# Designing a minibinder against Siphonobacter cytochrome c

The target is cytochrome c from Siphonobacter: MNKTLLPLLGLVAALFVGTDASAQSKTDPPAEIKALLEKNICLTCHKVNERLVGPAYTDVAKKKYKPEQIVELIYKPKPSNWPGYPPMAPMTQVPKEDAMKIAKWIVSLNAPAKKK

The starting binder is a 66-residue miniprotein: SSEEEREELERLIMAAKITAEAFKNNPEYKTPNHIKAFKDFIEKVKDKFEDPEEGERFAKEMLSFL

The site has two parts. One is a patch of the target around helical Thr44, with Ile41, Leu52 and Val53 in nearby loops. The other is a proline-rich, mostly loop stretch from Pro77 to Pro90. The binder's first helix reaches both, while its second helix and the loop before it lie mainly along the proline-rich stretch.

All structures and binding changes here are computed, and none has been checked by experiment. Each trial makes substitutions in the best binder so far, called the reference, and is compared with it.

## The second helix and the proline-rich stretch

Do Asn33→Glu and Met62→Phe together strengthen, weaken or preserve predicted binding? They preserve it, by this estimate. In the binder's second helix, Asn33 rests against the target's Pro83, whereas the longer Glu only grazes it. Position 62, in the third helix, makes no lasting contact with the target as either residue. The starting design remains the reference.

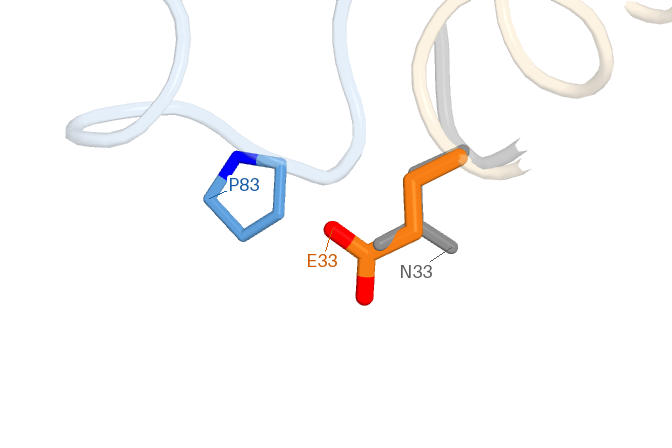
Asn33→Glu beside the target's Pro83, with the old side chain gray, the new one orange and target residues blue. The close-ups each come from a single predicted structure, whose polar contacts are dashed; the text goes by what most predictions agree on, which may be fewer bonds.

Can the variant with Thr19→Val and His34→Lys out-bind the reference? Yes, it is predicted to, and it becomes the new reference. In the first helix, Val19 settles against the target's Pro86 and Pro87, which the more polar Thr only brushed. Lys34 keeps the histidine's contacts with the target's Pro79 and Pro87, and extends its hydrogen bonding from the backbone of Tyr85 to that of Pro79 and Trp82 as well.

Nearby, the binder's Asn33 gains a hydrogen bond to the target's Gly84 backbone and Ala37 comes against that glycine, while Phe38 eases off the target's Pro86. Valine suits nonpolar proline rings, and a lysine's flexible, charged tip suits backbone carbonyls, so either substitution could be responsible.

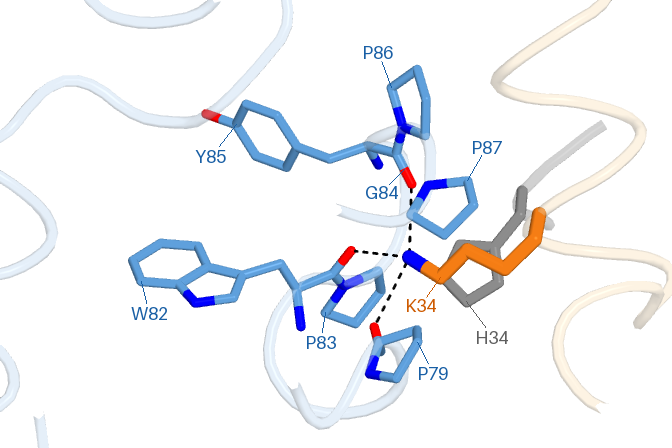
His34→Lys among the target's Pro79, Trp82, Tyr85 and Pro87.

Met14→Leu with Asn33→Asp would impair recognition of the target: true? Not true; predicted recognition improves greatly, and both are carried forward. Leu14, in the first helix, lies against the target's Thr44 as Met did. Asp33 keeps the hydrogen bond to the target's Gly84 backbone and adds contact with Pro83. A carboxylate may accept that bond more strongly than an amide, and leucine has less flexibility to lose than methionine, but this trial cannot divide the credit.

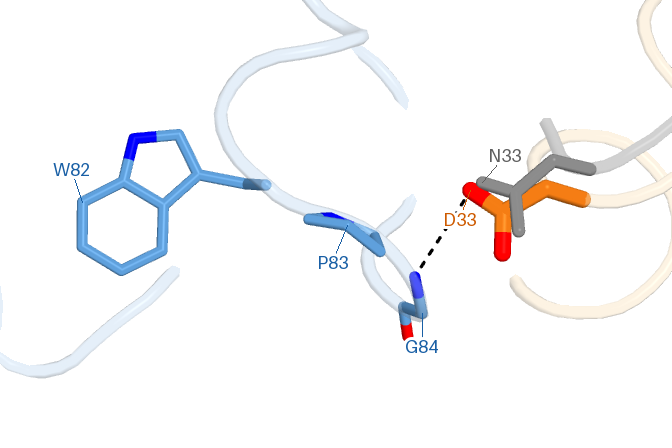
Asn33→Asp beside the target's Trp82, Pro83 and Gly84.

## Along the first helix

Does Leu12→Ile push the binder's predicted affinity up or down? Down, so the reference stands. Both side chains merely skim the target's Leu52, and the contacts do not explain the loss. Isoleucine branches close to the backbone and may sit less comfortably in this helix.

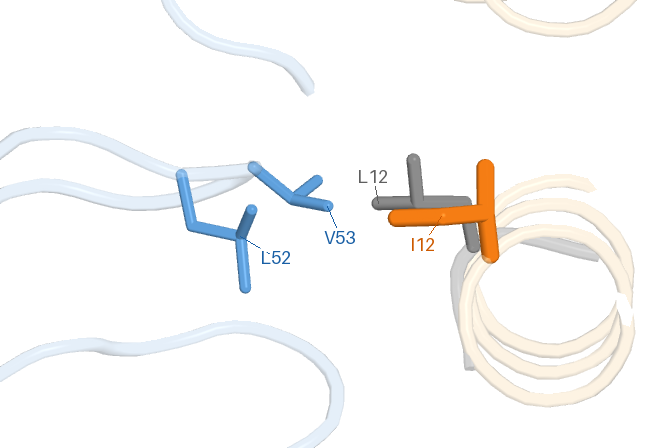
Leu12→Ile near the target's Leu52 and Val53.

Suppose we need a binder at least as good as the reference: does Glu21→Gly clear that bar? Yes, and the prediction has it surpassing the reference, so Gly21 is kept. Neither residue holds any contact with the target, and glycine usually destabilizes a helix, which leaves the gain unexplained. An indirect effect of removing the charge or loosening the helix is possible.

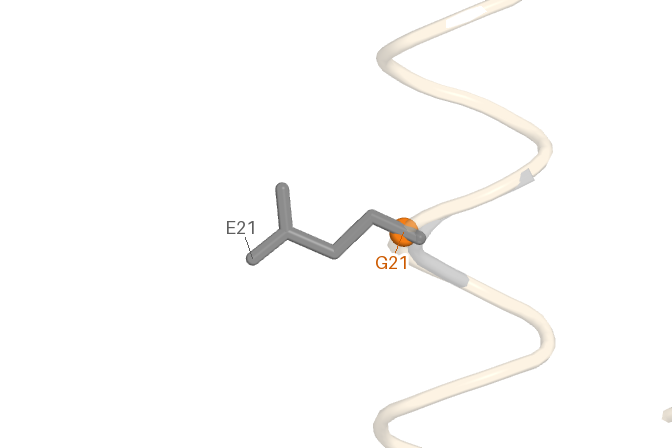
Glu21→Gly, with no target residue close enough to be drawn.

What happens to predicted affinity with Leu14→His and Phe23→Trp? It falls sharply, and the pair is dropped. His14 still meets the target's Thr44, Trp23 still meets Pro87, and the binder's Leu12 even draws closer to the target's Leu52. The larger indole may fit the proline less well, or histidine may be a poor partner for the threonine, though the contacts show neither problem.

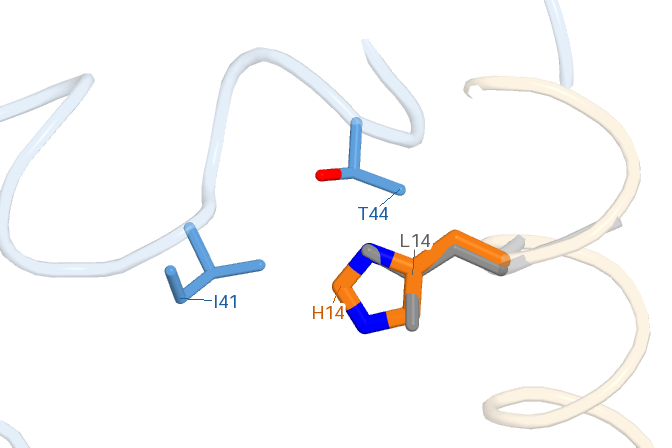
Leu14→His near the target's Ile41 and Thr44.

Would Arg11→Tyr with Ile18→Asp strengthen, weaken or preserve binding in the model? They weaken it severely, by this estimate, and the binder can no longer be placed reliably on the target. In the reference, Arg11 lies against the target's Thr44, close to the like charge of Lys47, and Ile18 lightly touches Ile41, Thr44 and Ala89. Tyrosine removes a possible repulsion, but aspartate brings a charge toward largely nonpolar surroundings. That cost is plausible, though unproven, and neither substitution is kept.

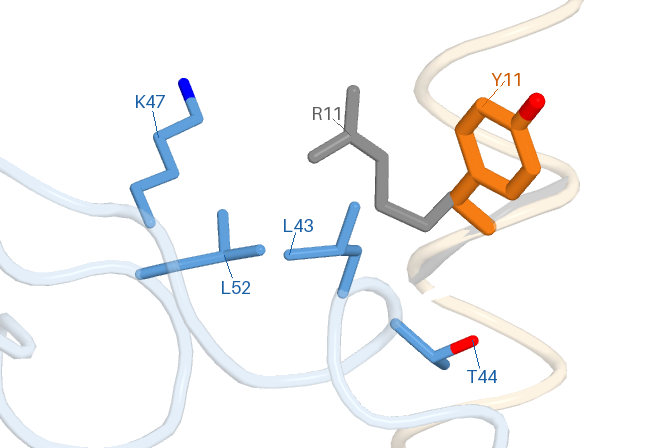
Arg11→Tyr near the target's Thr44, Lys47 and Leu52, with the variant laid onto the earlier design's pose.

## Around the target's prolines

Can a binder carrying Phe23→Arg and Asp33→Asn outdo the reference? No, it is predicted to fall far short, and its position on the target becomes uncertain. Phe23 offered the target's Pro87 an aromatic face, a good partner for a proline ring, and Asp33 held Pro83 and Gly84. An earlier reference bound in the model with Asn33, so suspicion leans toward the arginine, although both may contribute.

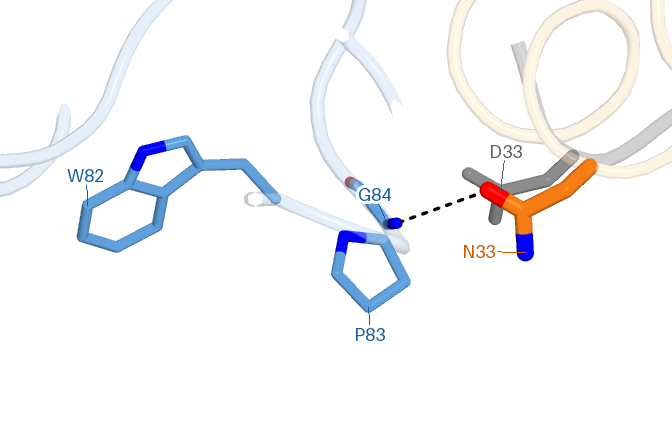
Asp33→Asn beside the target's Trp82, Pro83 and Gly84.

Is it true that Ala37→Pro with Phe38→Ile would impair recognition? True; predicted recognition suffers badly, and no dependable arrangement of the complex emerges. The binder's small Ala37 fits against the target's Gly84, Tyr85 and Pro86, while Phe38 only grazes Pro86. Proline lacks the backbone NH that a helix needs, so it may distort the second helix just where it meets the target. The isoleucine's share is unknown, and the reference stays.

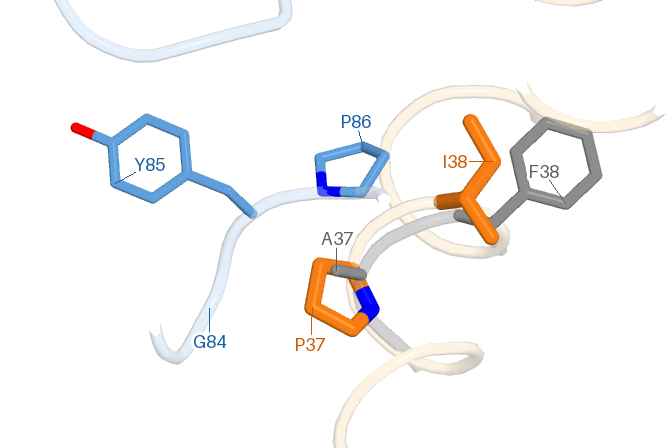
Ala37→Pro and Phe38→Ile by the target's Gly84, Tyr85 and Pro86, with the variant laid onto the earlier design's pose.

Which way does Tyr29→Met move the computed affinity? Down, and tyrosine is retained. From the binder's loop, either side chain reaches the target's Pro79 and Pro87. With the partners unchanged, the difference probably lies in the quality of the fit: a broad, rigid aromatic ring covers prolines better than a thin, flexible chain.

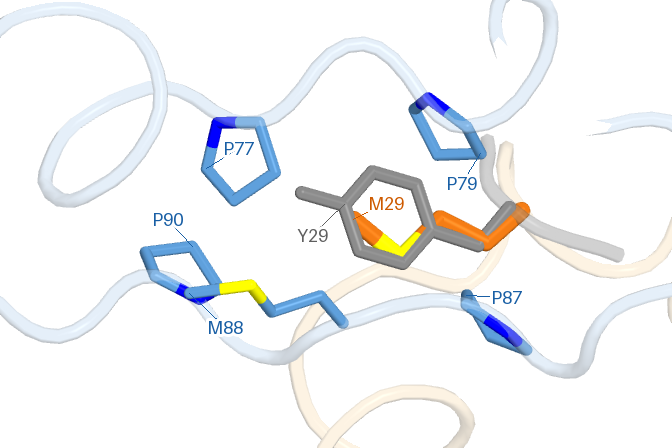
Tyr29→Met near the target's Pro79, Pro87 and Pro90.

Is the variant with Ile18→Tyr and Lys34→Arg at least as good as the reference? No, its predicted binding falls far short. Tyr18 makes fuller contact with the target's Ile41 and Thr44 than Ile did. Arg34 still lies along the target's Pro79 and Pro87, but the lysine's backbone hydrogen bonds are gone, and the binder's Asp33 lets go of Pro83 and Gly84. Positive charge alone seems insufficient here: arginine's wide, flat tip may not fit where lysine's compact one does. The tyrosine could also be shifting the binder.

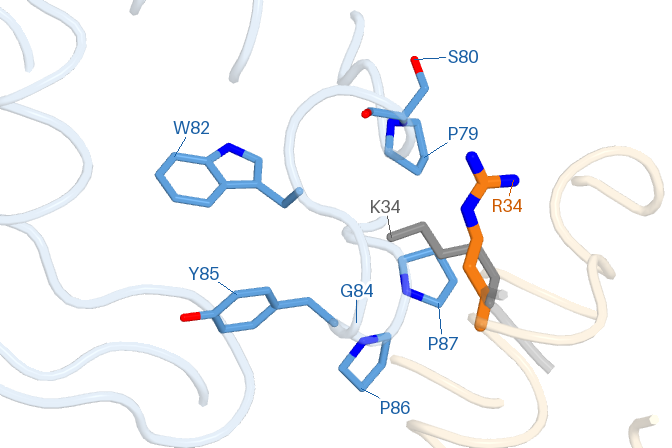
Lys34→Arg among the target's Pro79, Trp82, Gly84, Tyr85 and Pro87.

How does predicted affinity respond to Asp33→Gly? It falls steeply, and Asp stays. Glycine gives up both the contact with the target's Pro83 and the hydrogen bond to Gly84, and a new contact between the binder's Lys34 and the target's Pro86 does not compensate. Because this substitution comes alone, it shows that Asp33 matters in the model, probably through those interactions and perhaps also by steadying its helix.

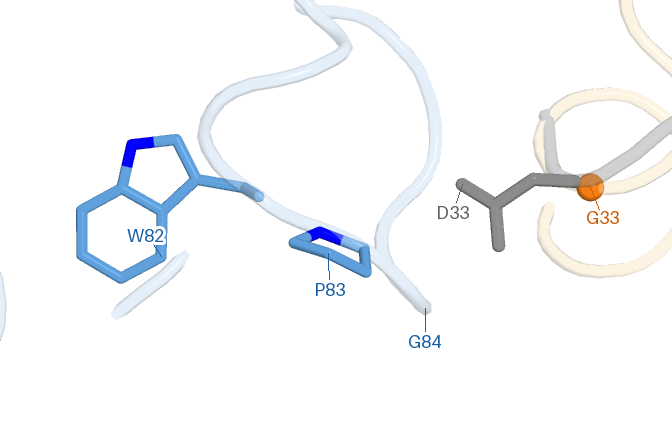
Asp33→Gly beside the target's Trp82, Pro83 and Gly84.

Do Tyr29→His and Asp33→Ser strengthen, weaken or preserve modelled binding? They weaken it greatly, by this estimate, and both are discarded. His29 keeps a smaller ring against the target's Pro79 and Pro87, but Ser33 only brushes Gly84, without the hydrogen bond. The binder's Ala22 gains contact with the target's Pro87 as Val19 loses it, and Ala37 slips off Gly84. Serine may be too short to replace aspartate, though histidine could share the blame.

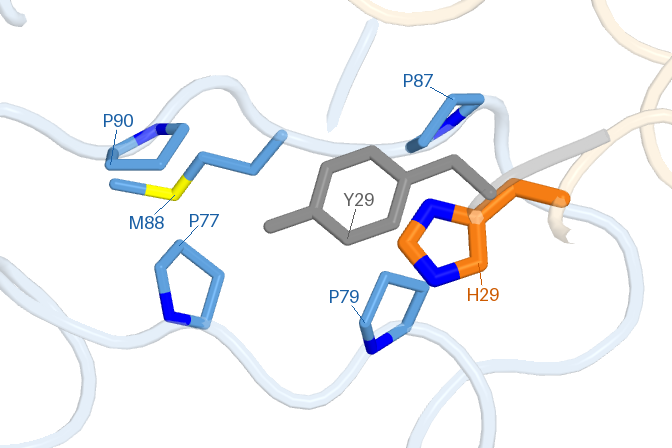
Tyr29→His near the target's Pro79, Pro87 and Pro90.

## Across both parts of the site

Can the Leu14→Arg variant out-bind the reference? No, the prediction is roughly a tie, and Leu14 stays. Arginine touches the target's Thr44 only lightly, yet the looser contact costs little. Position 14 therefore appears fairly tolerant. This hints, without proving it, that the large changes seen earlier with Leu14 and His14 owed more to the accompanying Asp33 and Trp23.

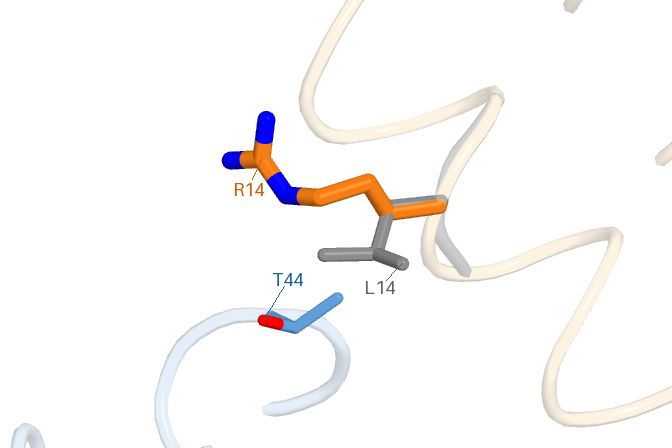
Leu14→Arg beside the target's Thr44.

Ala22→Val with Phe23→Leu would impair recognition: true or false? True; predicted recognition is much poorer, and the reference holds. Val22 adds the target's Pro87 to the alanine's contact with Ala89, and Leu23 still meets Pro87, but the binder's Val19 loses that proline. Elsewhere, Leu12 gains contact with the target's Leu52 and Lys34 with Pro86. Crowding by valine or loss of the aromatic ring may outweigh these additions.

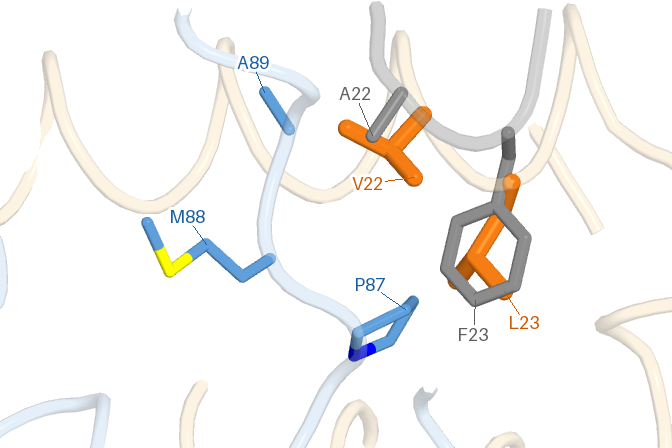
Ala22→Val and Phe23→Leu against the target's Pro87, Met88 and Ala89.

Do Ile18→Phe and Lys34→Phe send predicted affinity up or down? Far down, so neither is adopted. Phe18 sits against the target's Ile41 and Thr44, and the binder's Leu12 closes on Leu52. Phe34 covers the target's Pro79 and Pro87, but its ring cannot donate the lysine's hydrogen bonds. The binder's Asp33 again loses its hold, and Val19 leaves Pro87. As with Arg34, losing the polar network is a likely cause, although both trials also put a large ring at position 18.

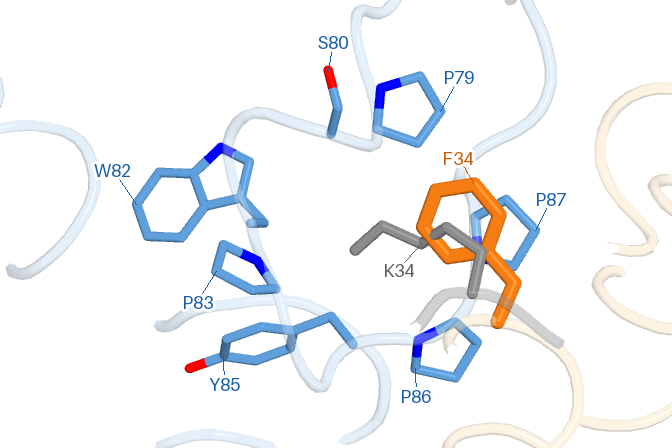
Lys34→Phe among the target's Pro79, Trp82, Tyr85 and Pro87.

Does Leu12→Ser meet the standard set by the reference? Yes, it is predicted to surpass it, and it becomes the reference. Leucine only skimmed the target's Leu52, and serine makes no persistent contact at all, so no new interaction at this position explains the gain. Since isoleucine fared worse, a small polar residue may simply suit this edge of the interface better than a bulky nonpolar one.

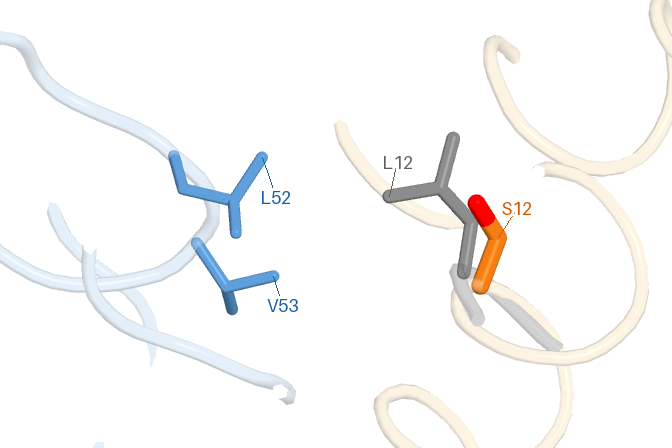
Leu12→Ser near the target's Leu52 and Val53.

## What this target wants from a binder

The best design overall carries Leu12→Ser, Met14→Leu, Thr19→Val, Glu21→Gly, Asn33→Asp and His34→Lys. It is predicted to bind far better than the start, with a confidently modelled interface.

Its sequence is: SSEEEREELERSILAAKIVAGAFKNNPEYKTPDKIKAFKDFIEKVKDKFEDPEEGERFAKEMLSFL

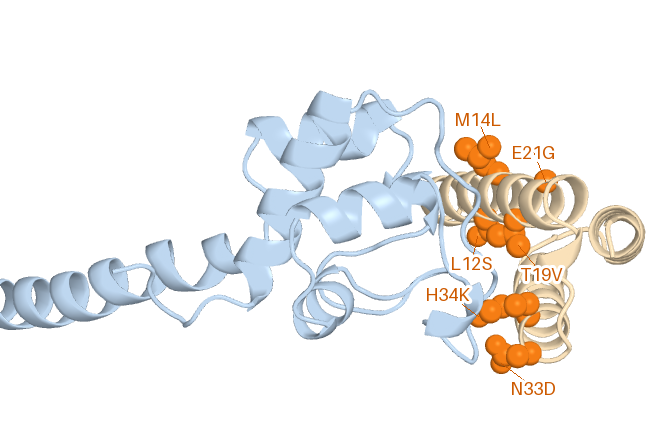
The whole final complex, with the target pale blue, the binder pale orange and side chains that differ from the start as orange spheres.

The predictions favor a binder that hydrogen-bonds to the backbone of the target's proline-rich stretch and covers its rings. The binder's Asp33 supplies a short acceptor for Gly84, and Lys34 a slender donor for Pro79, Trp82 and Tyr85. Around them, aromatic Tyr29 and Phe23 and compact Val19 cover the target's prolines, while small Ala22 and Ala37 fit where the chains come close. Of these, only positions 29 and 33 were tested alone.

At the other patch, the binder's Arg11 hydrogen-bonds to the backbone of the target's Thr44 and touches Leu52, Leu14 rests on Thr44, and Phe41 meets Val53. The models tolerate arginine at binder position 14 and prefer serine at 12 and glycine at 21, for reasons the contacts leave open.

They disfavor removing the side chain at binder position 33, methionine at 29 and isoleucine at 12. On the weaker evidence of paired substitutions, they also argue against replacing Lys34 or Phe23, putting a charge or large ring at 18, and placing proline in the second helix. Added nonpolar contact does not rescue predicted binding in any variant that loses the hydrogen bonds to the proline-rich stretch.